The starting design is a 64-residue minibinder directed at a phosphoesterase from Aliarcobacter cibarius.

Target sequence: MNIGLISDSHHKIEYLKACIDFLKQDGCEYLIHAGDICSLEGLNILKDSNLKYIAIFGNNDRNLFEYSSNFNIKTEPYYFKIKDISFKLMHIPNYLVPDSNIVIFGHTHKFHCEYINKTLFLNSGEVCAREKPIIECAKLEINTNQYIITHYFKNTNENNFMKEEFKYEQ

Starting design: EVSLGERRAASAALEQMLAGGSDEVRIERVELLESDEERDIYEVEFVFEGRRYRMGVIDFHFEQ

Modelled complex:
Amino acid sequence: MNIGLISDSHHKIEYLKACIDFLKQDGCEYLIHAGDICSLEGLNILKDSNLKYIAIFGNNDRNLFEYSSNFNIKTEPYYFKIKDISFKLMHIPNYLVPDSNIVIFGHTHKFHCEYINKTLFLNSGEVCAREKPIIECAKLEINTNQYIITHYFKNTNENNFMKEEFKYEQ
Amino acid sequence: EVSLGERRAASAALEQMLAGGSDEVRIERVELLESDEERDIYEVEFVFEGRRYRMGVIDFHFEQ
Repeated sequence: MNIGLISDSHHKIEYLKACIDFLKQDGCEYLIHAGDICSLEGLNILKDSNLKYIAIFGNNDRNLFEYSSNFNIKTEPYYFKIKDISFKLMHIPNYLVPDSNIVIFGHTHKFHCEYINKTLFLNSGEVCAREKPIIECAKLEINTNQYIITHYFKNTNENNFMKEEFKYEQ
Repeated sequence: EVSLGERRAASAALEQMLAGGSDEVRIERVELLESDEERDIYEVEFVFEGRRYRMGVIDFHFEQ
């Protein structure tokens, strides 16, 4: 099972589309956006990808509340399952309880990948390349007894994503 | 015995209280287990809707 992870795309719609197209081509069947989408155009890009997507409002997404009935975007904390794997989707990572198999968050603009007491904590970094001139996304592969996280990143002036892999046994 | 749904409701209430929102939770003990430049890890004992819980809590550091 392959899940594309993105966050903090802000107003960089071209970067957002590049990440989604890449993750789709890389075999992702689900897409999770951890918030700070900032624009209706960003929401349309998620919907028009034709991937099964879930998004959460970030702290800069108040202007998007009026569109919530047309998109699969939720208020944090949002709990869901994919094939018996439990997820908690957050934007702001204050005081997180590890009450799901996988906890996904955004806001910090920093990639993070850590397996603590059988809970996987993930931040896919920033799509918007605001804090660094680096576009980031990630892929989560869930296998029978293993999580594989691939951090994808590239400088804004380059065409190809670089990658780093992290593996955890369940 | 606590169901998965009850445990999730308790965890959400704890998160909201710690983030400065709800007062539905009574904190009885907080113990710092681990701390570094990226996050703190706590163990928290608390009461929610008449039941006692013990849960880990992770607080990721960020500016703002």

All structures and changes in binding described here come from computation, and none has been observed experimentally.

The binder's third strand runs along the target's P93–L96 loop, making backbone hydrogen bonds through I58 and F60. The F60 ring lies among target residues P93, L96, F105, H112 and F121. From the binder's helix, S11 hydrogen-bonds to the target's Y79 and D99, while E15 forms a salt bridge with K88. Each mutant is made from, and compared with, the best design so far, called the working design.

## Mutant 1: position 60

F60->L is predicted to be beneficial. The smaller leucine still meets target residues P93, L96 and F105, but gives up H112, F121 and the backbone hydrogen bond to P93. The binder shifts, losing hydrogen bonds at I58 and D59 while bringing A10, M55 and V57 against the target's V97–D99 stretch. Any advantage may come from this repositioning. L60 enters the working design.

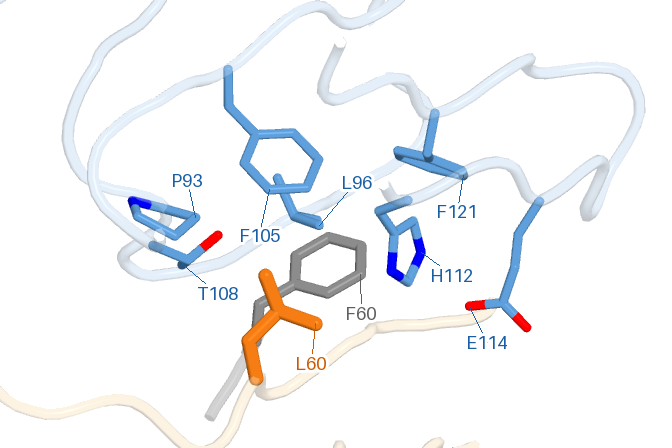
F60->L, with the old side chain in gray, the new one in orange and target residues, including P93, L96 and F105, in blue. Here and below, any dashes link polar atoms that lie close in one sampled model; the text goes by what most predictions agree on, which may be fewer bonds.

## Mutant 2: positions 2 and 54

Together, V2->W and R54->Q are predicted to diminish binding sharply. V2 rests against the target's K118, and R54, on the third strand, grazes N117. The mutant cannot be placed reliably, so the bulky indole and the lost charge both remain suspects.

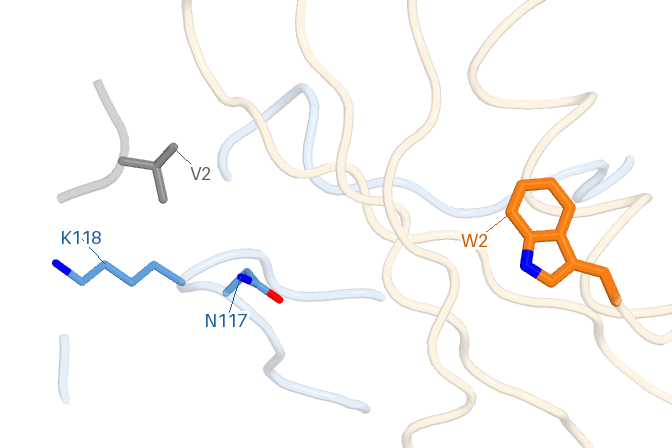
V2->W overlaid on the earlier pose, near target N117 and K118.

## Mutant 3: positions 56 and 59

The pair G56->K and D59->M is predicted to be strongly deleterious. Both sit on the third strand, where the G56 backbone hydrogen-bonds to the target's N117 and D59 leans on Y95. No dependable complex emerges, and this mutant alone cannot say which change is responsible.

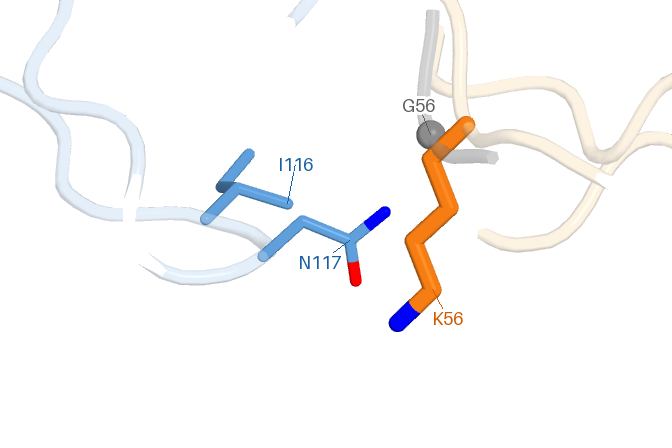
G56->K beside target I116 and N117.

## Mutant 4: positions 3 and 36

S3->Y with D36->T is predicted to diminish binding. Neither position, in the opening loop and first strand respectively, has a lasting target contact before or after. The binder nevertheless shifts and trades helix contacts, suggesting an indirect effect that the local contacts do not explain.

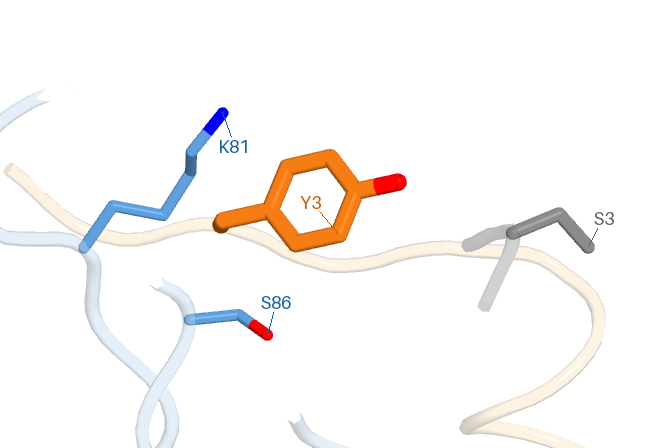
S3->Y near target K81 and S86, with the old binder overlaid on the new pose.

## Mutant 5: positions 18 and 62

A large loss of binding is predicted for L18->I with F62->M. In the working design, the helix residue L18 covers the target's N94 and Y95, and the loop residue F62 meets I92, P93, H107 and T108. The mutant's placement is uncertain. Both replacements are hydrophobic, so shape may matter at one or both sites.

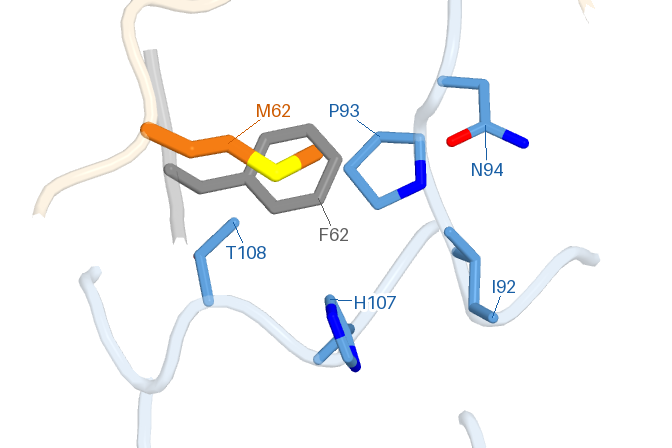
F62->M among target I92, P93, N94, H107 and T108.

## Mutant 6: positions 8 and 56

Combining R8->L with G56->K is predicted to boost binding. On the helix, R8 has no stable contact, whereas leucine settles against the target's Y79 and D99. K56 hydrogen-bonds to N117 and adds contact with P98, as suits a long aliphatic chain with a polar tip. The binder shifts, and E15 regains its salt bridge to K88. The credit cannot be divided, and both changes are carried forward.

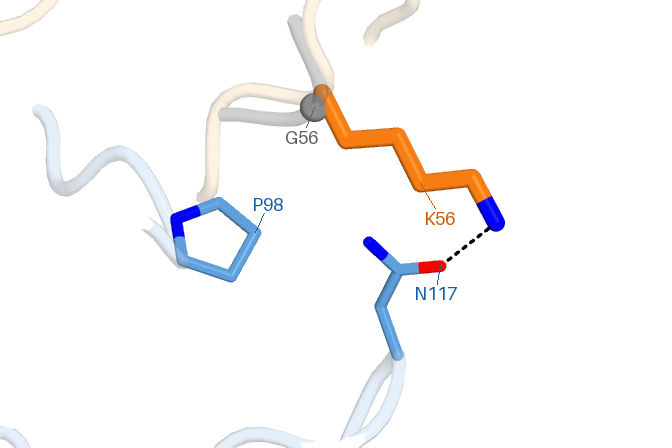
G56->K beside target P98 and N117, with the old binder overlaid on the new pose.

## Mutant 7: position 19

A19->T is predicted to be deleterious. Alanine only brushes the target's N94 and Y95, while threonine presses against N94. The added contact does not explain the loss, but β-branched residues generally suit a helix less well than alanine does.

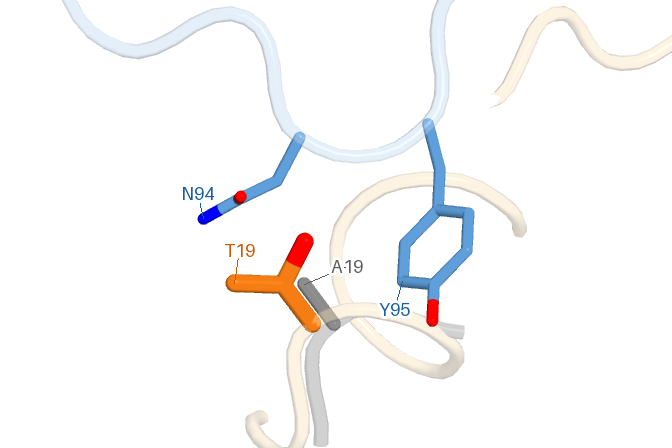
A19->T next to target N94 and Y95.

## Mutant 8: position 58

I58->E is predicted to diminish binding severely. Isoleucine lies against the target's P98 and F121 while its backbone pairs with L96. The mutant has no convincing bound arrangement, plausibly because a carboxylate is costly to bury on this nonpolar surface.

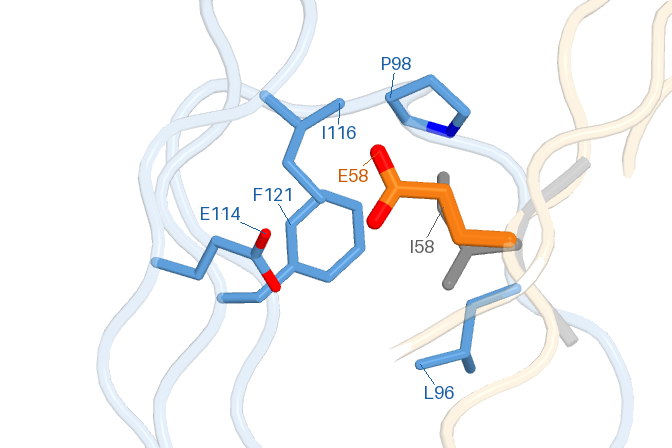
I58->E overlaid on the earlier pose, near target L96, P98, I116 and F121.

## Mutant 9: positions 59 and 60

D59->S with L60->I is predicted to be neutral. Serine keeps the contact with the target's Y95 and adds a hydrogen bond to the N94 backbone. Isoleucine, like leucine, meets P93 and F105, and it restores the backbone bond to P93. These extra bonds bring no net advantage, and neither change is kept.

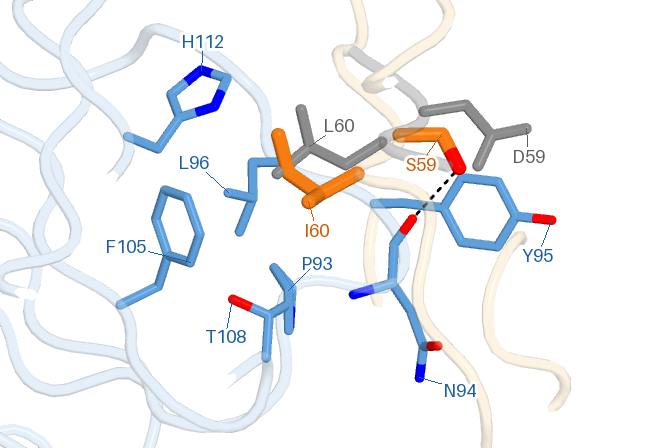
D59->S and L60->I near target P93, N94, Y95 and F105.

## Mutant 10: positions 19 and 59

The prediction for A19->V with D59->E is strongly deleterious. Both original residues lie by the target's Y95, and the mutant yields no trustworthy complex. Valine is β-branched like threonine, which makes position 19 a plausible culprit, though the pair does not isolate it.

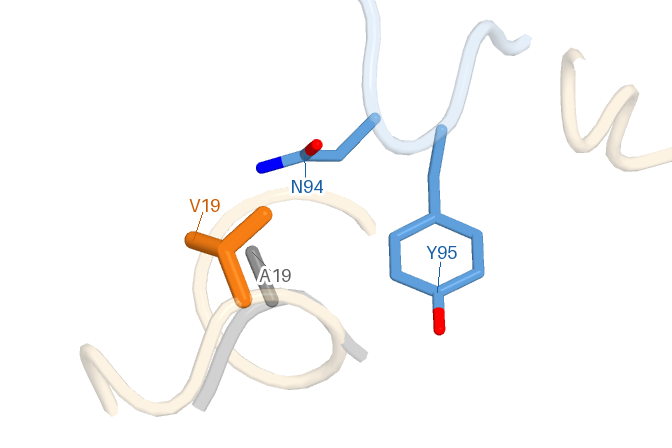
A19->V beside target N94 and Y95.

## Mutant 11: position 60

The reversion L60->F is predicted to boost binding. Leucine now reaches only the target's P93 and F105, whereas the ring also meets L96, H112 and F121 and recovers the backbone bond to P93. Binder E38 gains a hydrogen bond to H112, although E34 approaches the like-charged E114.

The opposite change was favored before L8 and K56 were present, so the preferred side chain apparently depends on how the rest of the binder sits. F60 returns to the working design.

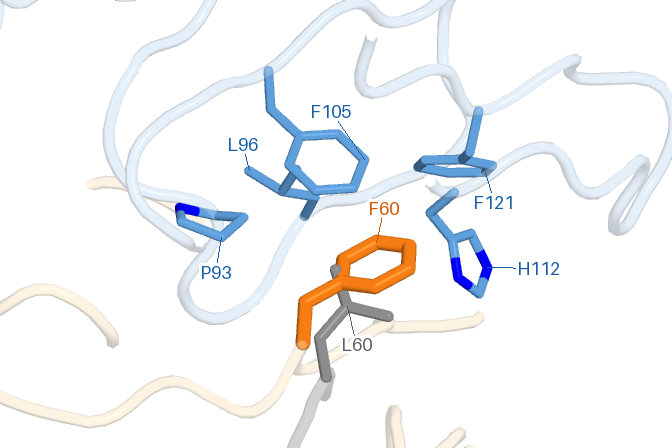
L60->F among target P93, L96, F105, H112 and F121.

## Mutant 12: position 59

On its own, D59->M is predicted to be highly deleterious. Aspartate now hydrogen-bonds to the target's N94 as well as touching Y95, and with methionine the binder cannot be positioned reliably. Since serine was tolerated alongside I60, polarity may matter more than charge. Methionine could also account for the outcome of mutant 3.

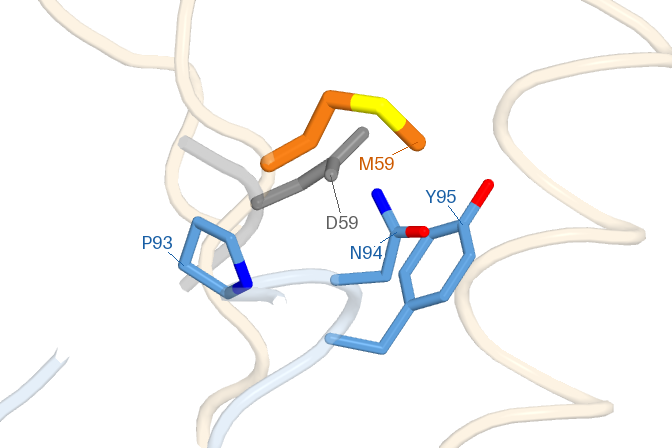
D59->M overlaid on the earlier pose, near target P93, N94 and Y95.

## Mutant 13: position 58

I58->M is predicted to diminish binding greatly. Methionine preserves the backbone bonds to the target's Y95 and L96 and still meets I116 and F121, but exchanges P98 for L96 as a packing partner. Binder I41 also loses I116. These modest differences hardly explain so large an effect, though isoleucine's compact, strand-favoring shape may be what both glutamate and methionine lack.

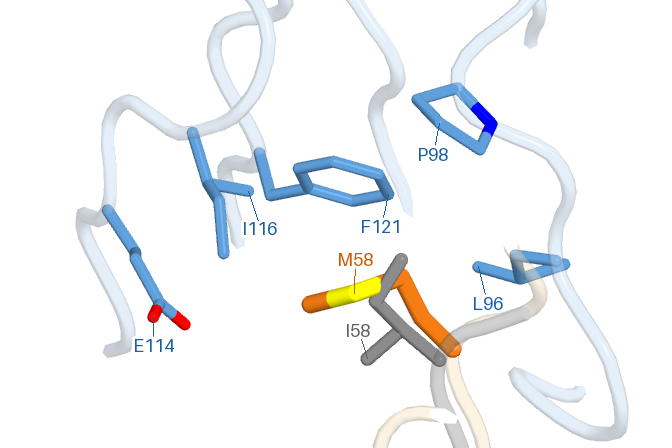
I58->M among target L96, P98, I116 and F121.

## Mutant 14: positions 21 and 59

G21->I with D59->M is likewise predicted to be strongly deleterious. The loop residue G21 makes no persistent target contact, while D59 engages N94 and Y95. Again no credible complex forms. Methionine alone does as much, so little is learned about position 21.

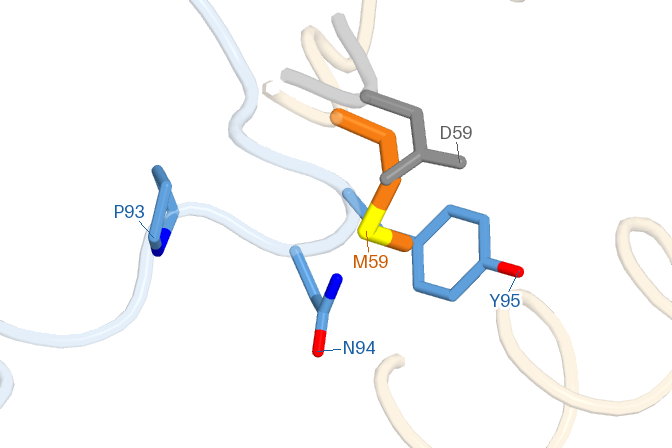
D59->M overlaid on the earlier pose, beside target N94 and Y95.

## Mutant 15: position 59

D59->E alone is predicted to be neutral. The longer acid stays against the target's Y95 and hydrogen-bonds to it instead of N94. Binder E15 gains contact with Y95 and K56 a hydrogen bond to N117, but I58 and F60 lose backbone bonds to Y95 and P93. The exchanges appear to cancel, and the working design keeps D59.

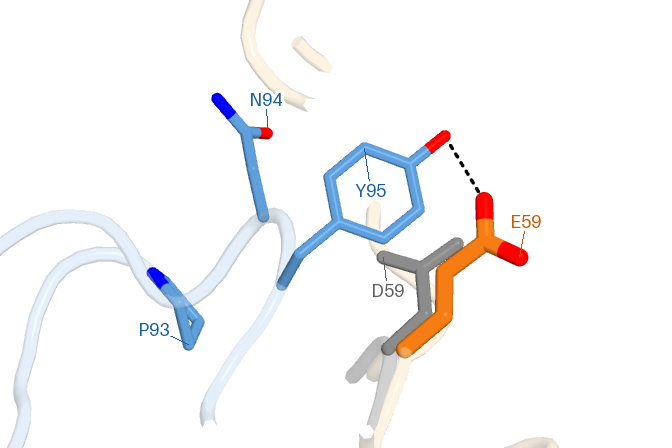
D59->E beside target P93, N94 and Y95.

## Mutant 16: position 15

A steep drop in binding is predicted for E15->V. Glutamate reaches from the helix to form a salt bridge with the target's K88, hydrogen-bond to the V97 backbone and lie against L96 and V97. Valine only skims Y95 and V97. Losing these interactions evidently outweighs removing a negative charge near D99.

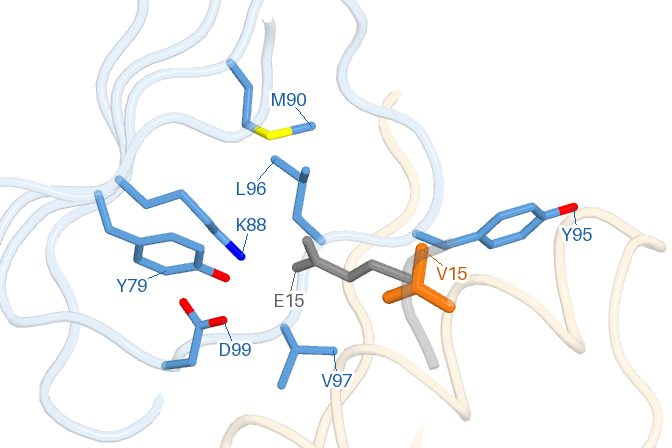
E15->V near target K88, Y95, L96, V97 and D99.

## Mutant 17: positions 38 and 59

E38->L with D59->E is predicted to be beneficial. The loop residue E38 hydrogen-bonds to the target's H112, whereas leucine makes no sustained contact. E59 keeps Y95 but drops the bond to N94. Elsewhere, binder S11 gains a hydrogen bond to Y79, R39 meets I116, and E34 no longer lies close to the like-charged E114.

Because D59->E alone was neutral, the gain probably requires L38, perhaps through a loop rearrangement that eases repulsion. Both changes join the working design.

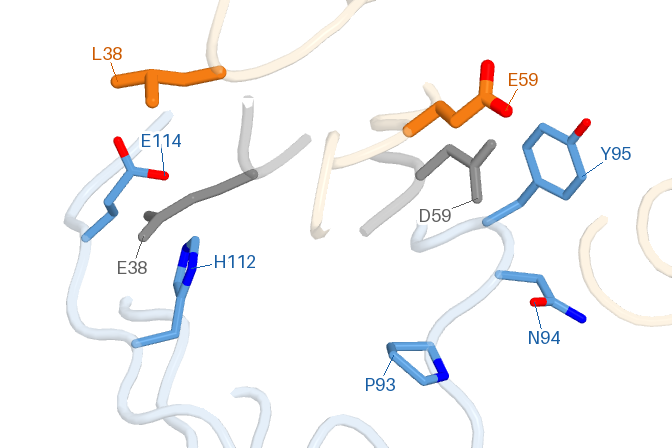
E38->L and D59->E with target N94, Y95, H112 and E114.

## Mutant 18: position 11

S11->L is predicted to be severely deleterious. The serine sits against the target's V97 and hydrogen-bonds to Y79 and D99. Leucine has no hydroxyl and probably crowds this small site, and the mutant's position on the target is unresolved.

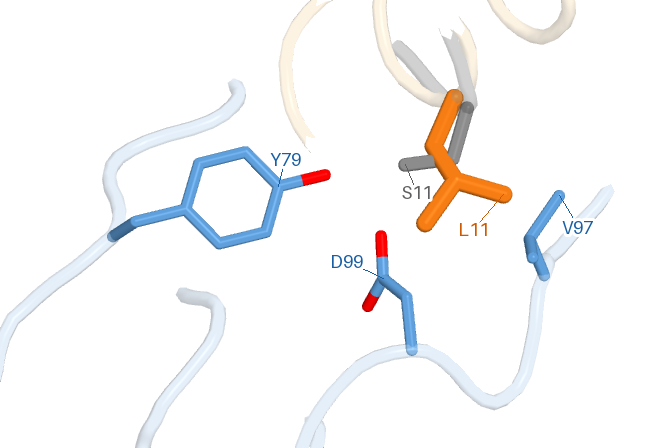
S11->L overlaid on the earlier pose, among target Y79, V97 and D99.

## Mutant 19: positions 12 and 59

A12->L with E59->L is predicted to diminish binding drastically. A12, on the helix, lightly touches the target's P77 and Y79, and E59 rests on Y95. No reliable complex results. A nonpolar residue at 59 recalls the methionine mutants, but extra bulk at 12 could also contribute.

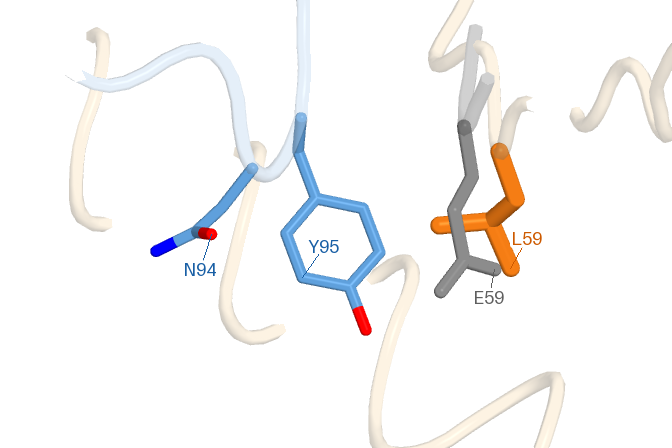
E59->L overlaid on the earlier pose, beside target N94 and Y95.

## What the predictions favor

The best design is mutant 17, which differs from the start by R8->L, E38->L, G56->K and D59->E. It is predicted to bind far better, and its interface is modelled with confidence.

Final design: EVSLGERLAASAALEQMLAGGSDEVRIERVELLESDELRDIYEVEFVFEGRRYRMKVIEFHFEQ

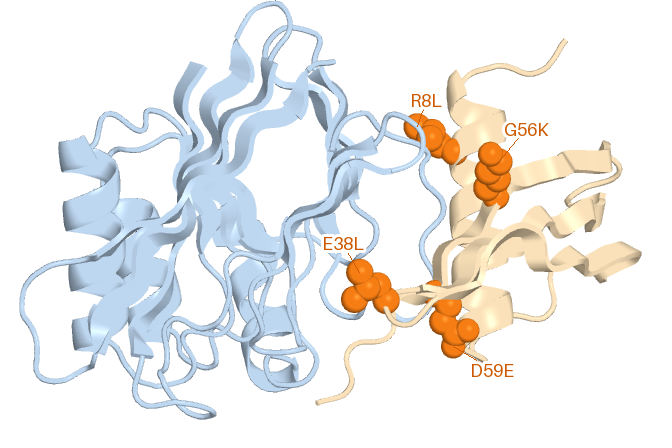
The final complex, with the target in pale blue, the binder in pale orange and the changed side chains as orange spheres.

The predictions favor a binder strand that pairs with the target's L96 backbone and covers the nonpolar surface around I116 and F121. Isoleucine is preferred at binder position 58, and phenylalanine at 60 once L8 and K56 are present. Between them, position 59 accepts polar side chains against the target's Y95. On the helix, the favored residues are a small hydroxyl at 11 for the target's Y79 and D99, glutamate at 15 for K88, and alanine at 19.

The binder's L8, K56 and L38 belong to favored combinations, and L18 and F62 are worth retaining, although none was tested singly. The predictions argue against glutamate or methionine at 58, methionine and possibly leucine at 59, nonpolar replacements at 11 and 15, and β-branching at 19.